# Designing a minibinder against a charged, helical face of sulfhydryl oxidase

This site on a bilaterian sulfhydryl oxidase offered little exposed hydrophobic surface. Arginines and lysines flanked a cluster of glutamines, a tyrosine and a short loop, so a binder had to compete with water for mostly flexible, polar side chains.

Target sequence: MSASASASPGAAETNKHPKRPCRSCTDFKTWSQSQGVKYNKKQDSTKKGTAPRREDCPVDTNELGHSTWSLLHTIAAHYPAVPTRSRQRELQQFIYLFSELYPCENCAESFRKQLKRNAPDVTSGYSFSQWLCRMHNEVNCKLGKPVFDCTKVDERWKDGWKDGSCD

Starting minibinder, 84 residues: GLSEEQKEMMLEIAQIITDELEAEEEEDEEEAEEKANLMKMIKKIKRLLEEDGDPDEIYIELQQLVFASGNKEALEEFKKLEKV

The two are predicted to dock like this:
């Protein structure tokens, strides 16, 4: 099952048509079953069927990727609008070191290839947030997920939606 | 400004990566785009050095080139530059 690269940077193959109805709903519910992630259908009463799975198990690849994007976008949301040169060097170094350490080798290799084509723009909080959104969208497209509107990154990752639904 | 020693070290680092890129053959358009982008960074670094450009801009661009290239020899030389 493999929730492999679906949640991680680096999936290389993708559908180029971003407009699809209800893709979020399709992406997660029906997709989690793409390879027999078996939970409920399979809540086969395993022999330990009355005991629930522990809450403190290792994350799978999908959960890791989701958490990773959340962390990266939150880092971008808090990156200074006008960063010092020292901060620029630190963030740049972080991105490249992250690409070497990410524990899905196929994902990490694909991400490093993306970085070769599209280096991070660490010169401002705006430019870095936009760069990250585009990188994330490249992965979303390859996984058949909806393309996110990058003009909304501050609402999604920093301030909350303007209609107050995050309040 | 950068010292002449620092400029020479930066050019050597860029040359290590240039030599690797010129020895490689691209397998597809994606690899060609990757090489073109790295060569663009190299040209920018060389231009900035020749023009006595902003040392911080040159350092950041060189750091990006070294990391993006994945060239371990260039990385080791870049670490020596930080001591100078």
């Amino acid at each position: 099952m493999s929730a492999s690269a679906s949640a991680s940077p680096g999936a290389a193959e993708t559908n180029k048509h971003p407009k699809r109805p209800c893709r979020s709903c399709t992406d997660f519910k029906t997709w989690s079953q793409s390879q027999g992630v078996k939970y409920n259908k399979k809540q086969d009463s395993t022999k330990k069927g009355t005991a629930p799975r522990r809450e403190d198990c290792p994350v799978d690849t999908n959960e890791l990727g989701h958490s990773t994007w959340s962390l990266l976008h939150t880092i971008a949301a808090h990156y200074p609008a006008v960063p010092t040169r020292s901060r620029q060097r630190e963030l740049q170094q972080f991105i490249y070191l992250f690409s070497e350490l990410y524990p899905c080798e196929n994902c990490a290799e694909s991400f490093r290839k993306q970085l070769k084509r599209n280096a991070p723009d660490v010169t401002s909080g705006y430019s870095f947030s936009q760069w990250l959104c585009r990188m994330h969208n490249e992965v979303n497209c390859k996984l058949g997920k909806p393309v996110f509107d990058c003009t909304k990154v501050d609402e999604r990752w920093k301030d909350g939606w303007k209609d107050g639904s995050c309040d | 400004g950068l010292s002449e020693e620092q400029k020479e070290m930066m050019l050597e680092i860029a040359q290590i990566i240039t030599d690797e890129l010129e020895a490689e053959e691209e397998e597809d358009e994606e690899e060609a785009e990757e090489k073109a982008n790295l060569m663009k960074m190299i040209k920018k670094i060389k231009r900035l050095l020749e023009e006595d450009g902003d040392p911080d801009e040159i350092y950041i661009e060189l750091q990006q080139l070294v990391f993006a290239s994945g060239n371990k020899e260039a990385l080791e030389e870049f670490k020596k530059l930080e001591k100078v």

All structures and binding outcomes here were computed predictions, never measured in an experiment.

At the start, the binder's second helix set E30, E33, E34 and N37 against target K116 and R117. Its third helix ran from target R85 past Q92 to Y96. Each round changed the baseline, meaning the best design up to that point.

## The tyrosine patch and the basic flank

Round 1 changed A to H at position 68. Due to this change, the predicted interaction was severely undermined. The alanine had rested against target Y96, and the histidine variant could not be placed reliably. An imidazole ring may have been too large or too polar for that space.

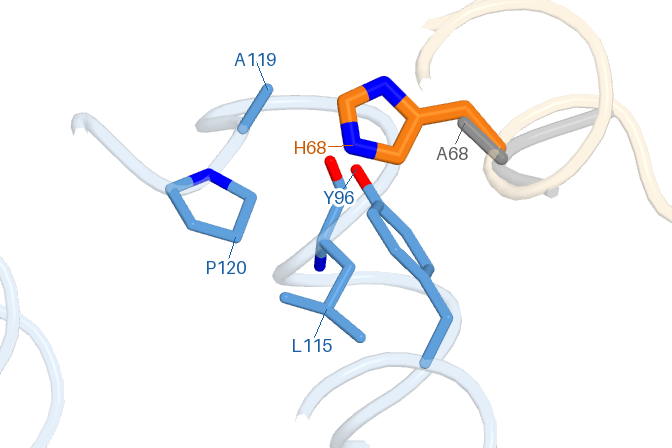
A to H at position 68, overlaid on the earlier pose near target Y96, L115, A119 and P120, with the old side chain gray, the new one orange and target residues blue. The close-ups each come from a single predicted structure, whose polar contacts are dashed; the text counts only contacts that most of the models share.

In round 2, the binder bearing E to Q at position 30 and E to Y at position 34 was predicted to stick far worse than the baseline. Both glutamates had formed salt bridges with target R117, and no dependable pose remained. Losing both charges was a plausible cause, as was the tyrosine's bulk.

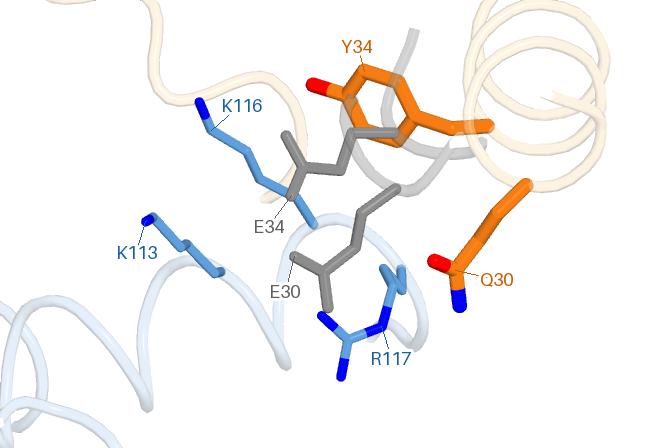
E to Q at position 30 and E to Y at position 34, beside target K113, K116 and R117.

For round 3, F to L at position 67, the computed verdict was favorable, and the variant became the baseline. Leucine touched target Q93 and Y96 as phenylalanine had, while binder Q63 gained a hydrogen bond to the backbone of target R89. The smaller hydrophobic side chain perhaps let the helix settle more comfortably.

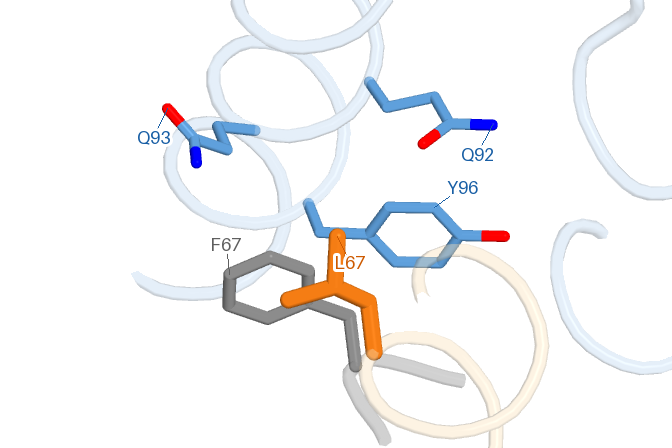
F to L at position 67, beside target Q92, Q93 and Y96.

## The backbone contacts and the glutamine cluster

Round 4 changed N to R at position 37 and P to A at position 55. With this pair, the modelled interaction was greatly weakened. Binder N37 had hydrogen-bonded to the backbone of target K116, whereas P55 had no lasting contact. That made the arginine, placed beside a positive patch, the likelier cause, though no reliable pose was available to show it.

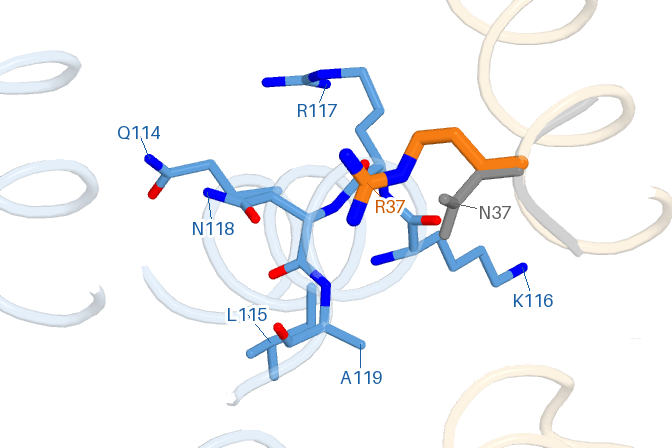
N to R at position 37, overlaid on the earlier pose along target Q114 to A119.

In round 5, the binder bearing Y to F at position 59 and L to Q at position 67 was expected to hold less well than the baseline. Position 59 lost touch with target R89, position 67 kept target Y96 but lost Q93, and binder Q63 lost its hydrogen bond to target Q92. Either change could have loosened the third helix.

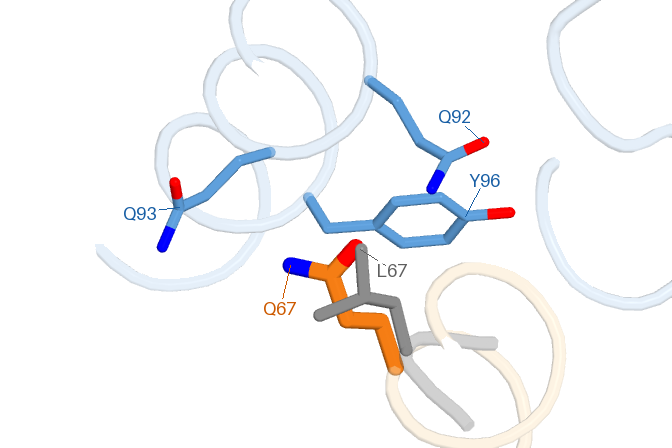
L to Q at position 67, beside target Q92, Q93 and Y96.

For round 6, E to D at position 30 with N to W at position 37, the predicted verdict was strongly unfavorable. The variant had no trustworthy placement. Aspartate might have fallen short of target R117, and tryptophan probably could not reproduce the small amide's bond to the target K116 backbone.

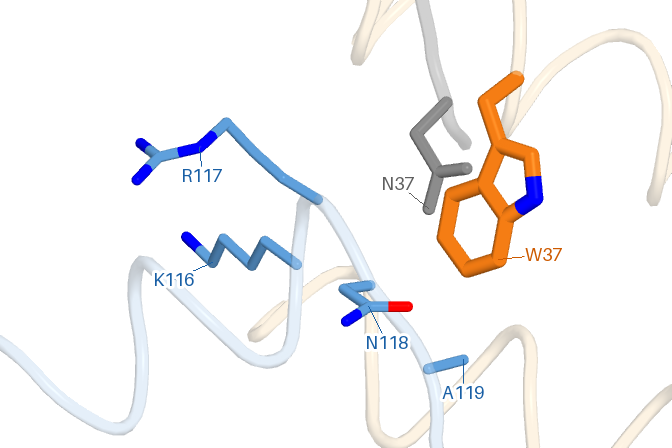
N to W at position 37, beside target K116, R117, N118 and A119.

Round 7 changed Q to F at position 63. Due to this change alone, predicted binding fell sharply. The glutamine had hydrogen-bonded to target Q92 and the backbone of target R89. A phenyl ring could make neither bond, which may explain why no convincing pose emerged.

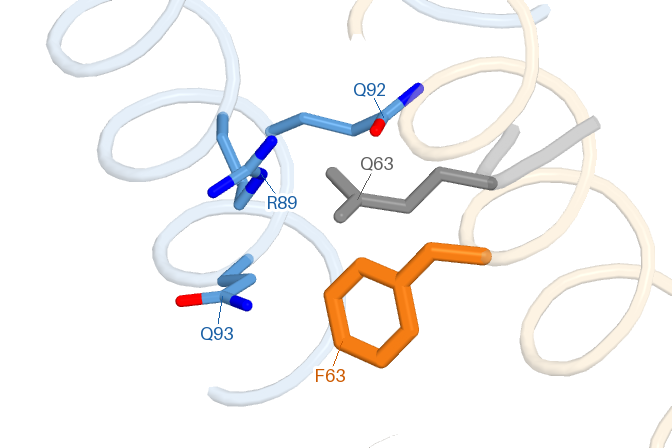
Q to F at position 63, beside target R89, Q92 and Q93.

In round 8, the binder bearing P to D at position 55 and Q to M at position 63 was predicted to stick far worse than the baseline. Its position on the target was uncertain. Methionine was close to glutamine in size but lacked its amide, again suggesting a need for hydrogen bonds, although replacing the proline may also have mattered.

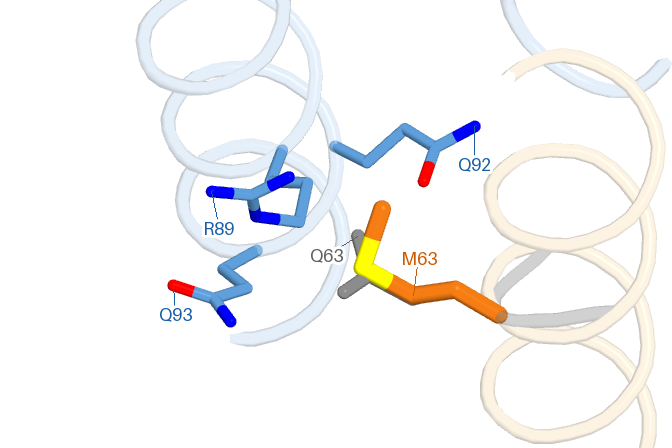
Q to M at position 63, overlaid on the earlier pose near target R89, Q92 and Q93.

## The second helix against the lysines and arginine

For round 9, N to D at position 37, the computed verdict was heavily unfavorable. No reliable pose was found. Aspartate kept asparagine's shape but could not donate a hydrogen bond, so it probably set a negative charge against the backbone carbonyl of target K116.

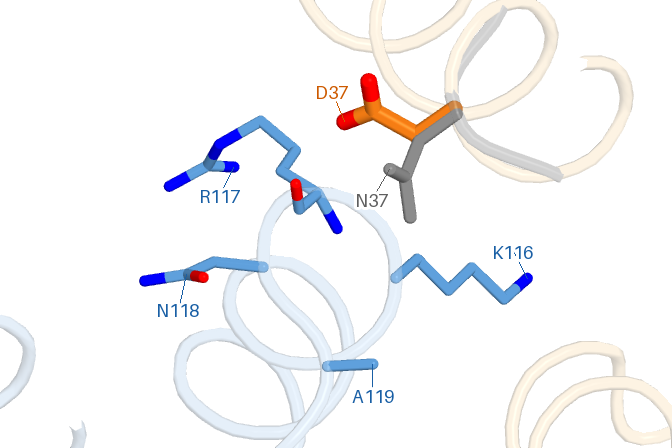
N to D at position 37, overlaid on the earlier pose near target K116, R117, N118 and A119.

Round 10 changed E to I at position 34. Due to this change, the predicted interaction was reinforced, and isoleucine was carried forward. In the preceding baseline, E34 had lain against target K113, K116 and R117 without its original salt bridge. Isoleucine kept those neighbors and plausibly suited their hydrocarbon stems better. Binder E30 also shifted its packing from target R117 to K113.

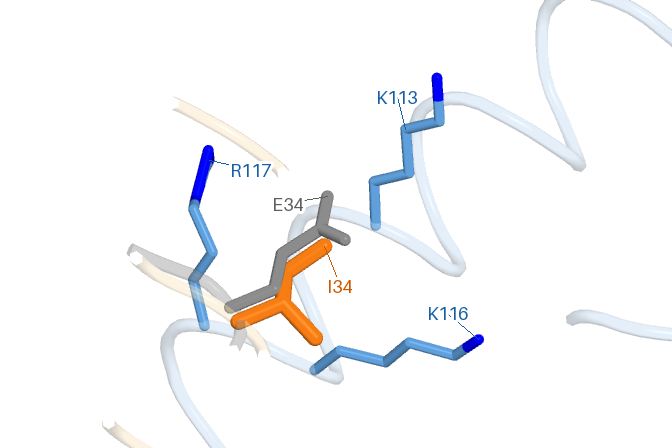
E to I at position 34, beside target K113, K116 and R117.

In round 11, the binder bearing N to Q at position 37 was expected to stick worse than the baseline. Glutamine still touched target R117 but lost the bond to the K116 backbone. Binder E30 and I34 also lost contact with target K113, and binder L67 with target Q93. One extra methylene apparently put the amide out of register.

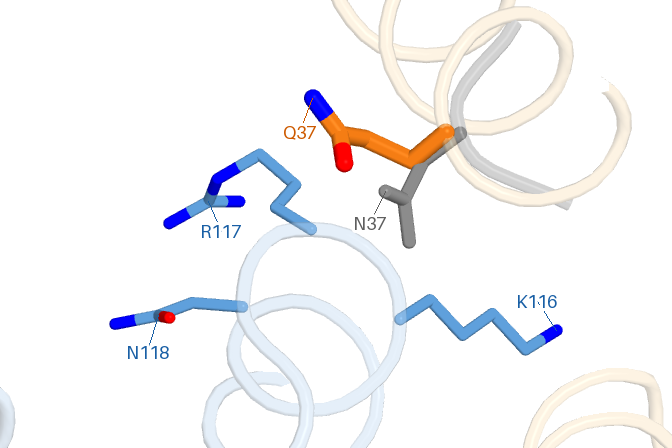
N to Q at position 37, beside target K116, R117 and N118.

## The third helix and the target loop

For round 12, Q to V at position 64 with L to F at position 67, the predicted verdict was strongly unfavorable. Both original residues had contacted target Q92 and Y96, and the variant could not be positioned with confidence. Phenylalanine had been the poorer option in round 3, and valine removed an amide and shortened the reach, so both may have contributed.

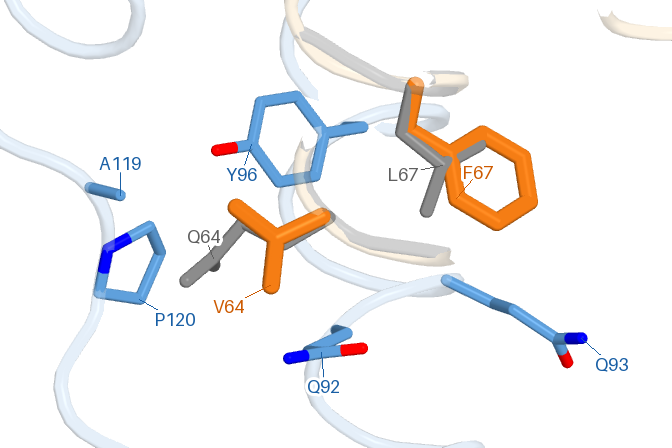
Q to V at position 64 and L to F at position 67, overlaid on the earlier pose near target Q92, Q93, Y96, A119 and P120.

Round 13 changed A to T at position 68. The modelled interaction was essentially undisturbed, and the baseline kept alanine. Threonine added a hydrogen bond to target Y96 and a contact with target K116, while binder E30 and I34 lost target K113. The gains and losses may have cancelled.

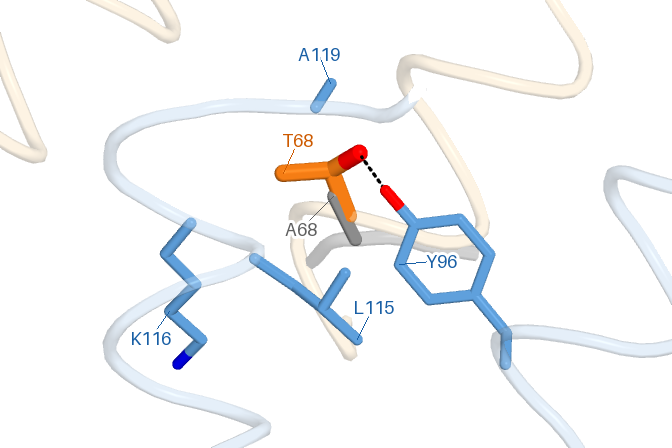
A to T at position 68, beside target Y96, L115, K116 and A119.

In round 14, the binder bearing I to L at position 60 and Q to N at position 64 was predicted to stick better than the baseline, and both changes were kept. Leucine gave up target R85, retained Q88 and added packing against R89, Q92 and V122. Asparagine left target A119 but hydrogen-bonded to target Y96 and, through its own backbone, to Q92. Binder D56 gained a salt bridge with target R89, while binder Q63 and L67 lost some packing. A better-fitting leucine was one plausible explanation, but neither change was tested alone.

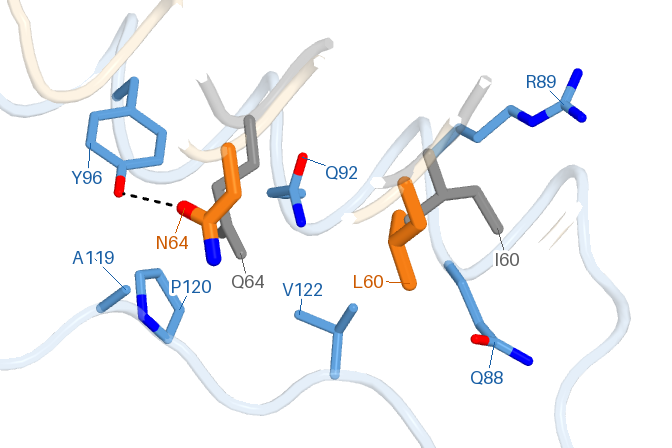
I to L at position 60 and Q to N at position 64, among target Q88, R89, Q92, Y96 and V122.

For round 15, Y to M at position 59 with N to Q at position 64, the computed verdict was neutral, and neither change was adopted. Target R89 lost its contact with position 59 and its salt bridge with binder D56. Glutamine kept the bond to target Y96, reached A119 and bonded to the P120 backbone, while binder L67 regained target Q92. These gains possibly offset the losses.

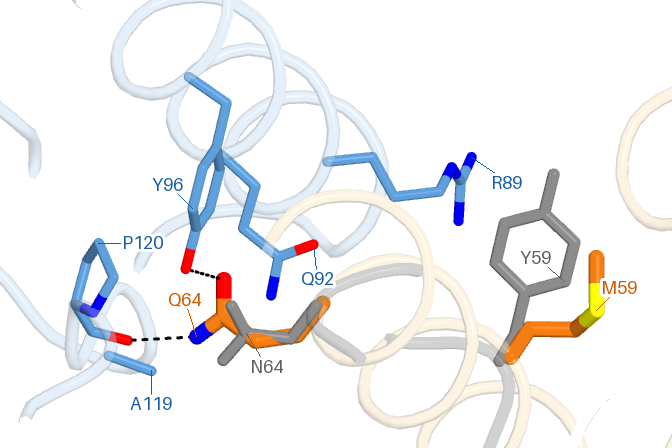
Y to M at position 59 and N to Q at position 64, beside target R89, Q92, Y96, A119 and P120.

Round 16 changed A to V at position 68 and E to D at position 82. Due to this pair, the predicted interaction was reinforced, and both were kept. Position 68 traded target Y96 for L115 and A119, binder M41 also met target A119, and binder L67 met target Q92. Binder N64 lost its hydrogen bonds to target Q92 and Y96. Position 82, on the fourth helix, went from grazing target Q93 to no stable contact. Hydrophobic packing around the valine seemed the likelier source of the gain, though it was not isolated.

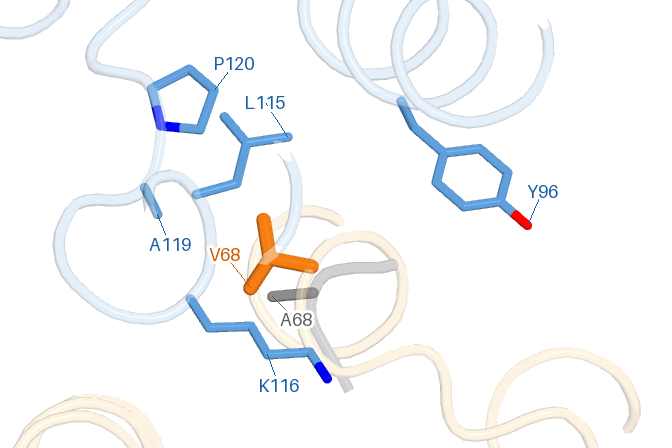
A to V at position 68, beside target Y96, L115, K116, A119 and P120.

## The interface as a whole

The round 16 design was the best overall, with predicted binding far better than the start and a confidently modelled interface. It carried I34, L60, N64, L67, V68 and D82.

Final sequence: GLSEEQKEMMLEIAQIITDELEAEEEEDEEEAEIKANLMKMIKKIKRLLEEDGDPDEIYLELQNLVLVSGNKEALEEFKKLDKV

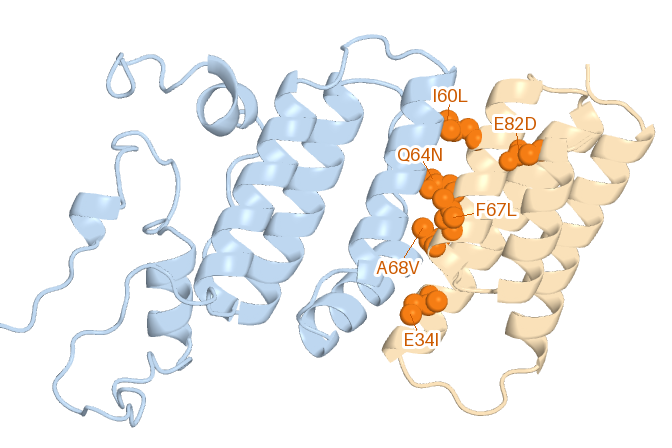
The whole final complex, with the target pale blue, the binder pale orange and side chains that differ from the start as orange spheres.

The predictions favored two precisely placed binder amides: N37 at the backbone of target K116, and Q63 at target Q92 and the R89 backbone. Around them, they favored medium-sized aliphatic side chains, with I34 against the stems of the target's basic residues and L67 against target Y96. Binder L60 near target Q88 and R89, and V68 near target L115 and A119, fitted that pattern, although each arrived with a second change. Position 64 accommodated either asparagine or glutamine. At the edges, the acidic binder residues E30 and D54 retained salt bridges with target R117 and R85, respectively.

The predictions disfavored altering the charge or length of N37, putting a hydrophobic side chain at position 63, and placing rings at positions 67 or 68. For this target, they favored holding the two anchoring amides fixed and adding compact hydrophobic packing beside them.